Reading a minibinder's interface with phosphopantetheine adenylyltransferase

The binder covers a surface of bacterial phosphopantetheine adenylyltransferase made of helices, an exposed strand and neighboring loops. All structures and effects here are computed, and none has been confirmed by experiment.

The target's sequence is MKRIIYPGTFDPLHYGHIDITKRAAKLFDEVHICISDNLHKNPLFSHEERMDMIEECVHDISNVYVHSNPENLVIRFAKEQDAVAIIRGLRHVSDFELEFQMAMVNHGINPDISTILMVSNEKFLHLNSTIIRELAKYNTDLSKFVPKSIENKLIDKMKEKHG

The 85-residue binder starts as MSEDREWDIETKDESGSSRLRIRLIDGKLSMEYEINTADYKATARFSFIDDGFEVSAEDNVVTIRKKDGSVVMAIIVDDANVRRR

Predicted complex (target, then binder):
Amino acid sequence: MKRIIYPGTFDPLHYGHIDITKRAAKLFDEVHICISDNLHKNPLFSHEERMDMIEECVHDISNVYVHSNPENLVIRFAKEQDAVAIIRGLRHVSDFELEFQMAMVNHGINPDISTILMVSNEKFLHLNSTIIRELAKYNTDLSKFVPKSIENKLIDKMKEKHG
Amino acid sequence: MSEDREWDIETKDESGSSRLRIRLIDGKLSMEYEINTADYKATARFSFIDDGFEVSAEDNVVTIRKKDGSVVMAIIVDDANVRRR
Repeated sequence: MKRIIYPGTFDPLHYGHIDITKRAAKLFDEVHICISDNLHKNPLFSHEERMDMIEECVHDISNVYVHSNPENLVIRFAKEQDAVAIIRGLRHVSDFELEFQMAMVNHGINPDISTILMVSNEKFLHLNSTIIRELAKYNTDLSKFVPKSIENKLIDKMKEKHG
Repeated sequence: MSEDREWDIETKDESGSSRLRIRLIDGKLSMEYEINTADYKATARFSFIDDGFEVSAEDNVVTIRKKDGSVVMAIIVDDANVRRR
């Protein structure tokens, strides 16, 4: 059983995340998407909202599972799931050094769990959840960044904040 | 001691290209990652002063290990053709 953890905030999920998930699902027996808020004090979407959005986007992929992990240590969650690896997308050139440093830290904690970097598809390199949240404030067409279901939830969330 | 080695992997599609270049010189790891799209061109280069890394490549997967064989990181550049035999 080759089980991997895909951690992130997913606030919101975008096509870059979906691409990594689909590619990982072809390579491993199970992909466990793991929602973490440790860097987000005020996420736009609640854990329940993000769980629902991710599940709606990946329900057709039989070996993808979605988890909420409020703990800060992804490596500990990975051990609890008996995962062989943590997978991360590589989107920006500046991320290489940080991802390698984190891989060394995680390896020091548990050398049996490796880090996999999956180089992002060039067509998704511009996708960033922070930028997507900002563009949503300006009623911008987001169809190139997120599936329609997520675009609708962004629109609805922005109405709530104004109203 | 590891022999000096270089891996140079390039992917392209209609949206642009990326290139990953990894060098292992006297056990020291250095990396270069280049992205070139219609709207974006960037390159980062970095090296690690620690030694004791071992690097291997099979297909489009580059694996970075410690000397005890444990895997620190595997980098998948083009996963469409990663070995699935």

Every replacement is in the binder. Each mutant is made from and compared with the reference, the best design so far, which changes only when a mutant improves on it.

Would one expect Thr43→Ser to weaken binding? No, comparable binding is predicted. Both side chains only graze target Val93, so the lost methyl group probably contributes little.

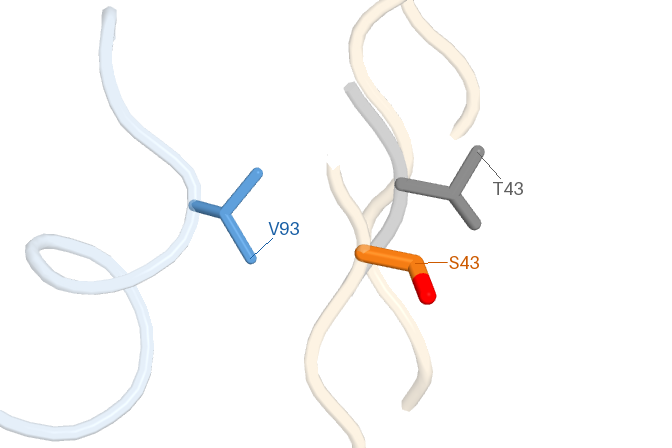
Thr43→Ser beside target Val93, with the old side chain gray, the new one orange and the target blue. The close-ups each come from a single predicted structure, whose polar contacts are dashed; a bond that most other predictions lack is treated as absent in the text.

Before Arg84→Asn is ordered, does it hurt binding? No, it is predicted to be essentially neutral. Neither residue holds a steady target contact, although the binder shifts position.

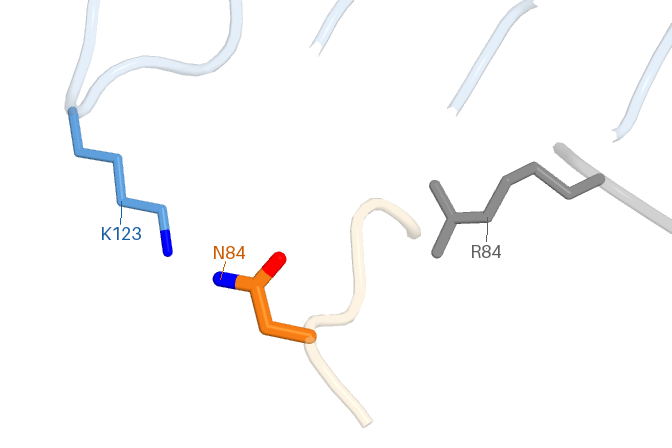
Arg84→Asn with target Lys123, the old binder overlaid on the new pose.

Do Leu20→Tyr, Ile35→Val and Arg84→Gln together enhance binding? No, predicted binding is about unchanged. Position 20 trades target Phe96 for Val93 and Val119, its new hydroxyl bonding to the Val93 backbone. Gln84 reaches target Phe28, but the shorter Val35 loses target Val93 and Leu125. Gains and losses may cancel.

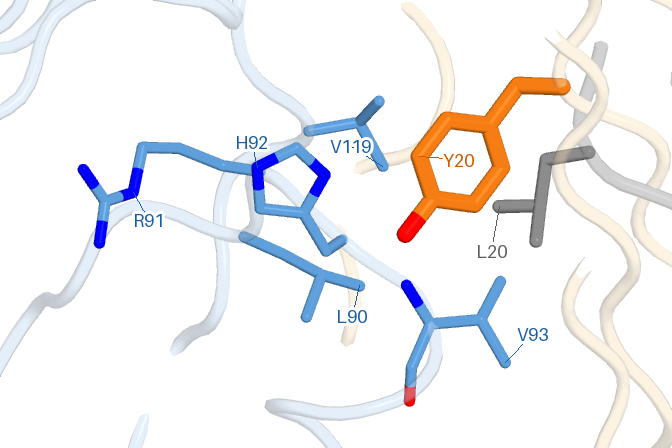
Leu20→Tyr with target Leu90, Val93 and Val119, the old binder overlaid on the new pose.

Is the target held less tightly after Tyr33→Trp, Met73→Leu and Asp79→Asn? Yes, in the prediction. Trp33 keeps target Leu90 and Val93, Leu73 adds target Phe96 and Thr115 to Phe100 and Leu117, and position 79 stays clear. Binder Val72 loses target Phe100, but the contacts offer no clear explanation.

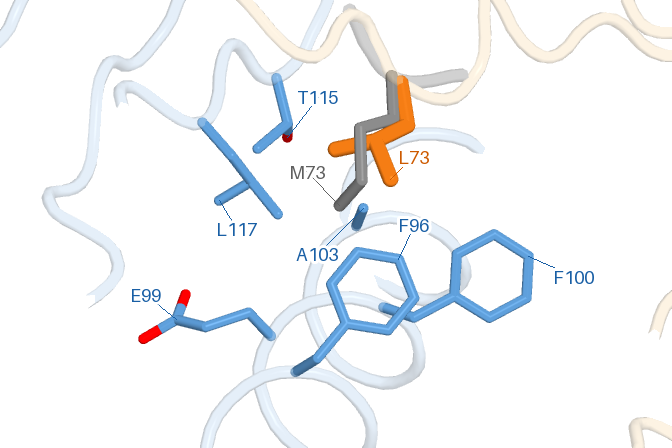
Met73→Leu among target Phe96, Phe100, Thr115 and Leu117.

Is the Ile35→Thr mutant predicted to bind less well than the reference? No, similar binding is expected. The smaller, polar threonine gives up target Val93 and Leu125. The binder shifts and its Ile9 meets target Val119 and Glu122, perhaps compensating.

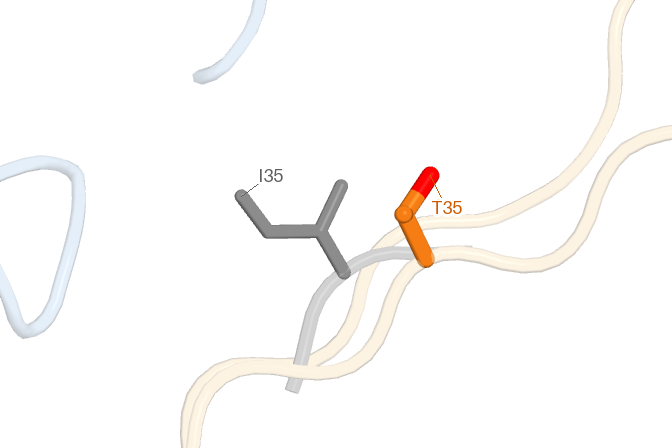
Ile35→Thr, the old binder overlaid on the new pose, with no target residue in range.

Does combining Leu29→Arg, Ile35→Thr and Met73→Arg hurt? Yes, predicted binding suffers greatly, and the binder cannot be placed reliably. Leu29 and Met73 both lie against target Phe100 in the reference. Since Thr35 alone is tolerated, charge on this oily patch is the likely cause, though neither arginine can be singled out.

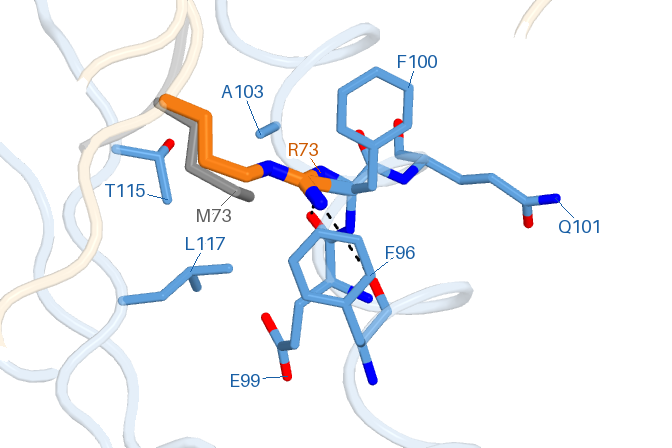
Met73→Arg with target Phe96, Phe100 and Leu117.

Does Asp13→Asn enhance binding? No, computed binding stays about level. The amide removes a negative charge near target Glu122, but binder Thr11 loses its hydrogen bond to that glutamate, possibly offsetting any relief.

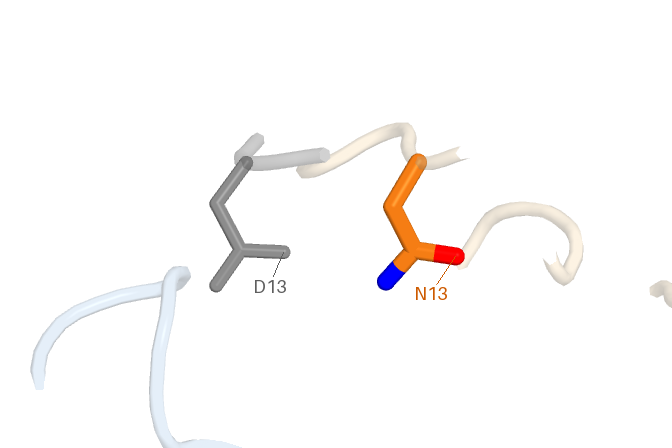
Asp13→Asn, the old binder overlaid on the new pose, with no target residue in range.

Will Ser17→Asp with Asp79→Ile loosen the hold? Yes, the model predicts so. Position 17 brushes target Glu122 before and after, so an acid there may be repelled. Position 79 remains out of contact, and its share is unknown.

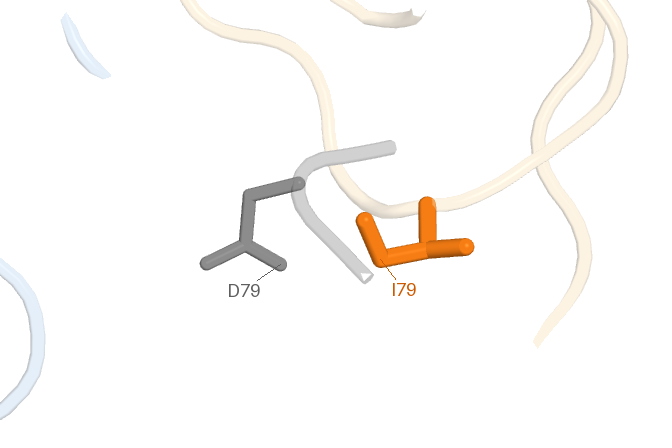
Asp79→Ile, the old binder overlaid on the new pose, with no target residue in range.

Would one expect the Ala44→Met, Phe48→Gln mutant to bind less well? Yes, its predicted binding is weaker. Met44 only skims target Val93, where alanine sat snugly, and Gln48 abandons target Phe100. The pose shifts, and binder Leu29 and Met31 also leave Phe100, suggesting that reduced hydrophobic cover is costly.

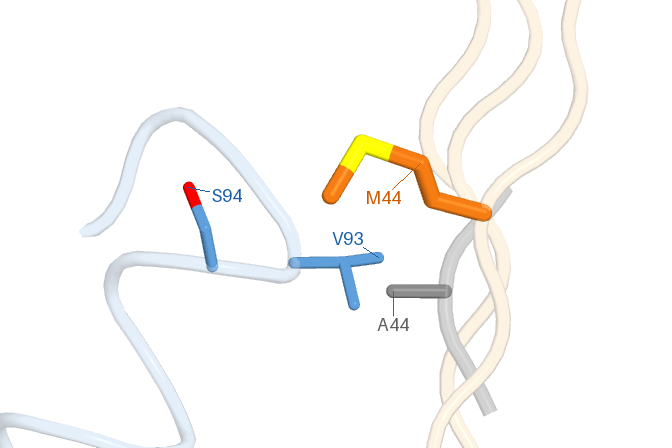
Ala44→Met beside target Val93 and Ser94.

Is there harm in ordering Phe53→Arg with Asp79→Lys? Yes, a large loss is predicted. Phe53 rests on target Phe100 and Met104, whereas arginine engages neither, and position 79 again makes no steady contact. Putting charge at a nonpolar site is the more plausible cause.

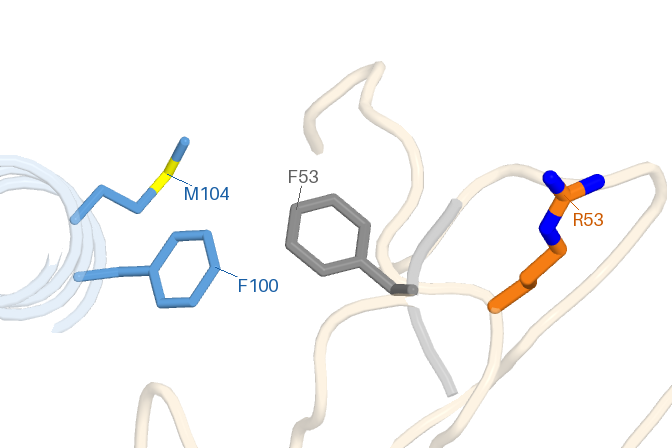
Phe53→Arg with target Phe100 and Met104.

Do Tyr33→Val, Ala44→Val and Asp79→Trp strengthen binding? No, they reduce it in the model. Val33 loses target Leu90 and Val93, Val44 keeps Val93, and Trp79 finds no partner. Lost packing may contribute, but the replacements cannot be separated.

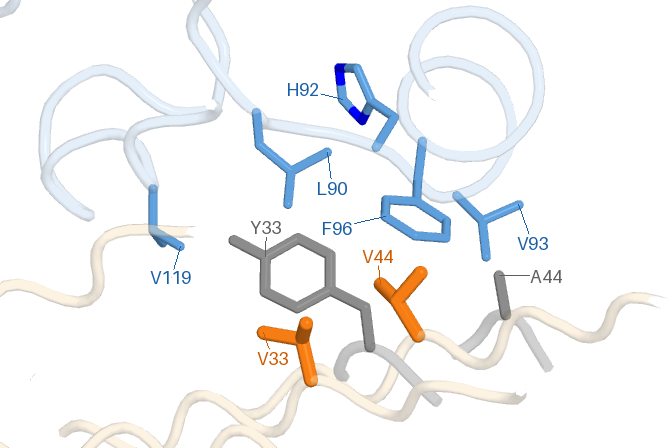
Tyr33→Val and Ala44→Val with target Leu90, Val93 and Phe96.

Is binding looser after Val72→Ile, Ala74→Ile and Asp79→Gly? No, it is predicted to be about as tight. Positions 72 and 74 keep their backbone hydrogen bonds to the target strand at Thr115 and Leu117, a pairing that needs no particular side chain. Ile74 adds target Ile116 without evident benefit, and position 79 stays unengaged.

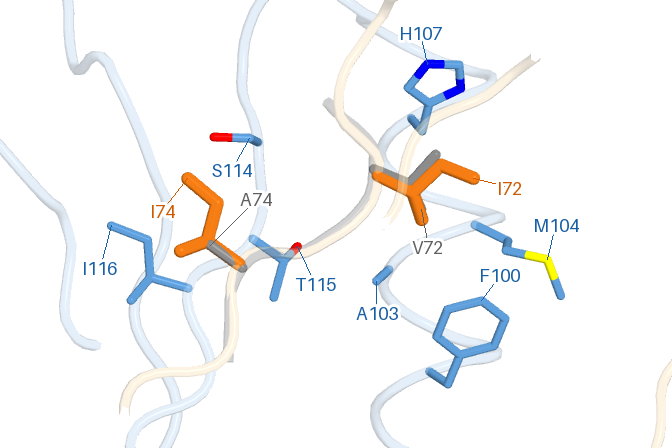
Val72→Ile and Ala74→Ile with target Phe100, His107, Thr115 and Ile116.

Should one expect Phe46→Lys with Val82→Glu to bind less well? No, comparable binding is expected. Position 46 loses target Phe96 but stays against Glu97, an acid that may make lysine acceptable. Position 82 has no steady contact either way, and the pose shifts.

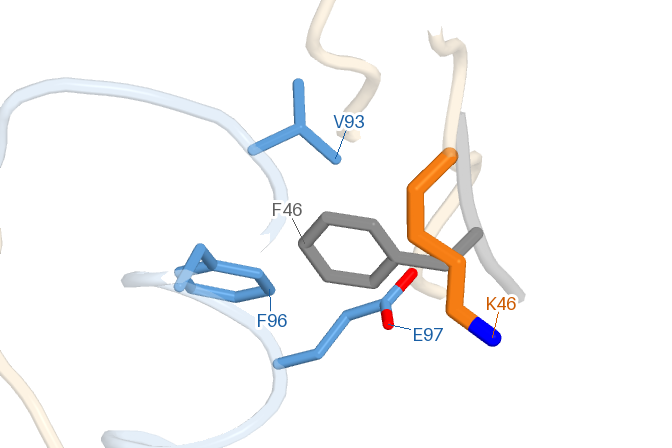
Phe46→Lys with target Val93, Phe96 and Glu97.

Does Leu29→Lys hurt binding? Yes, predicted binding suffers. Lysine loses leucine's contact with target Phe100, as does binder Met31. Some neutral mutants also lose the Leu29 contact, so the charge itself, or its effect on neighbors, may be the problem.

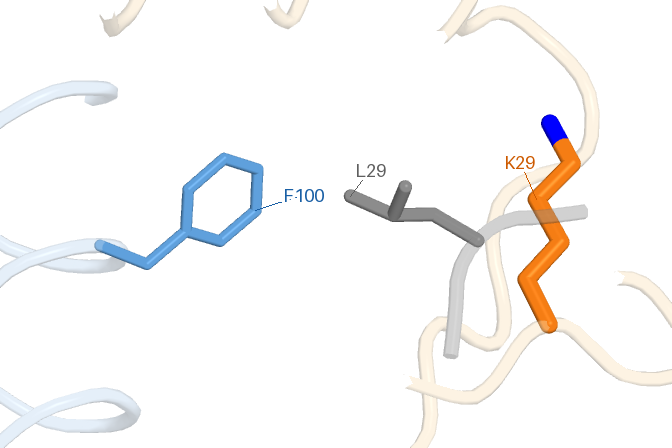
Leu29→Lys with target Phe100.

Does Tyr33→Thr with Tyr40→Gln enhance binding? Yes, the prediction improves, and this mutant becomes the reference. Thr33 keeps target Val93 but loses Leu90, while Gln40 drops a glancing contact with target His92. Binder Ser18 and Leu20 now meet Val93. These exchanges do not clearly explain the gain.

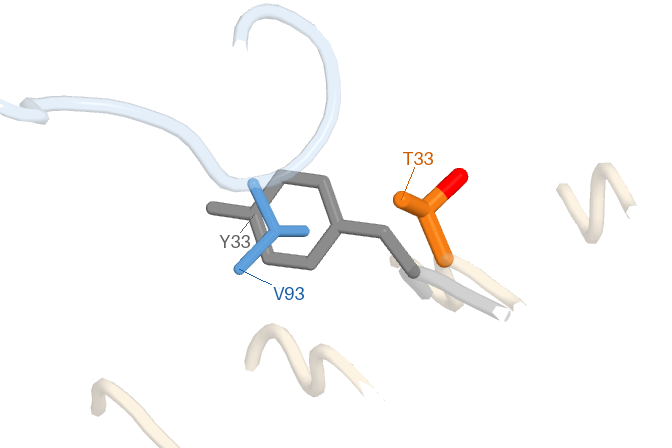
Tyr33→Thr with target Val93, the old binder overlaid on the new pose.

Is the target bound less tightly after Ser18→Gln? No, more tightly in the model, and the replacement is kept. Serine simply touches target Val93, while the longer glutamine also hydrogen-bonds to its backbone, a likely source of the gain.

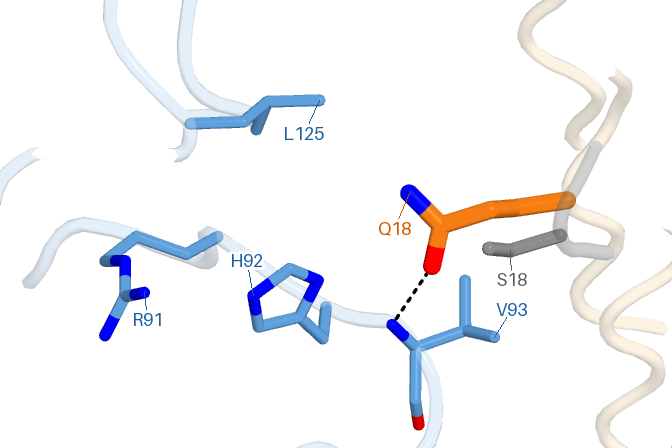
Ser18→Gln with target Arg91, His92, Val93 and Leu125.

Would Thr33→Tyr, Ala44→Lys and Phe53→Leu weaken binding? No, better binding is predicted, and all three are carried forward. The restored tyrosine extends from target Val93 to Leu90, His92 and Phe96. Lys44 reaches Val93, which alanine no longer does in the reference, while Leu53 has a lighter touch on target Phe100 and Met104. Binder Gln18 moves its hydrogen bond to the backbone of target Ser120. Broader packing may explain the gain, but no single replacement can be credited.

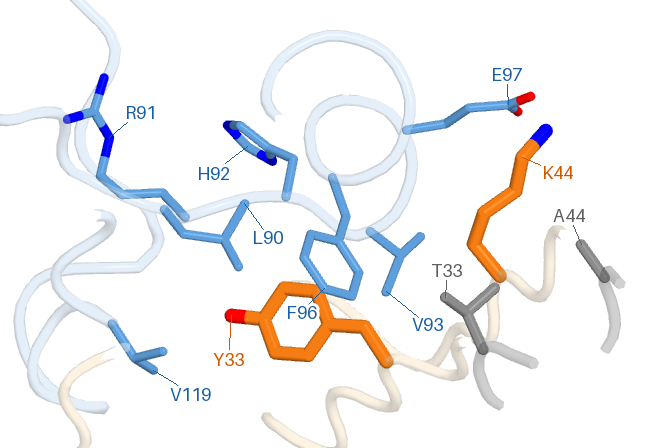
Thr33→Tyr and Ala44→Lys with target Leu90, His92, Val93 and Phe96.

Does Val72→Ile alone do any harm? No, it is essentially neutral in the prediction, and the reference stands. Both residues touch target Ala103, Met104 and His107 and pair with the Thr115 backbone. A salt bridge appears between binder Lys44 and target Glu97 without a clear benefit.

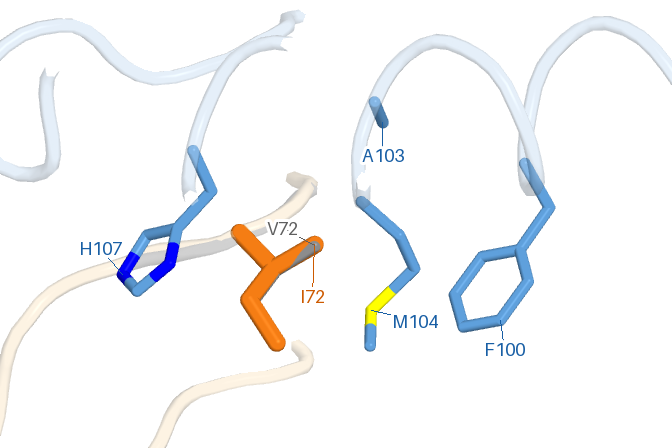
Val72→Ile among target Phe100, Ala103, Met104 and His107.

The best design overall carries Ser18→Gln, Tyr40→Gln, Ala44→Lys and Phe53→Leu. It has a confidently modelled interface and is predicted to bind far better than the starting design.

Its sequence is MSEDREWDIETKDESGSQRLRIRLIDGKLSMEYEINTADQKATKRFSFIDDGLEVSAEDNVVTIRKKDGSVVMAIIVDDANVRRR

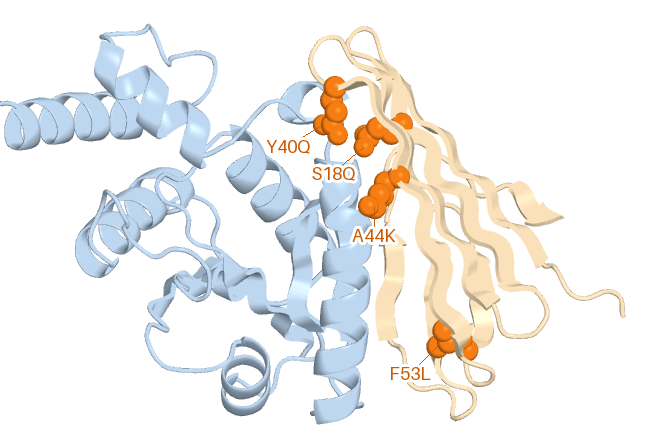
The final complex, with the target pale blue, the binder pale orange and the changed side chains as orange spheres.

The predictions favor a binder that pairs its backbone at positions 72, 74 and 76 with the target strand from Thr115 to Val119, and covers the helix around target Phe96, Phe100 and Met104 with nonpolar side chains. Binder Leu29, Met31, Phe48 and Met73 supply much of that cover, and position 53 accepts phenylalanine or leucine.

Near target Val93, the predictions favor glutamines that reach the target's backbone. Binder Gln18 helps on its own, while Gln40, which bonds to target Arg91, His92 and Val93 in the final model, is never tested alone. Binder Tyr33 packs broadly here, although threonine also appears in an improved design.

Lysine is accommodated at binder positions 44 and 46, near target Glu97, but the predictions discourage positive charge facing target Phe100. The evidence is direct at binder position 29 and rests on combined replacements at 53 and 73. More tentatively, they disfavor an added acid beside target Glu122.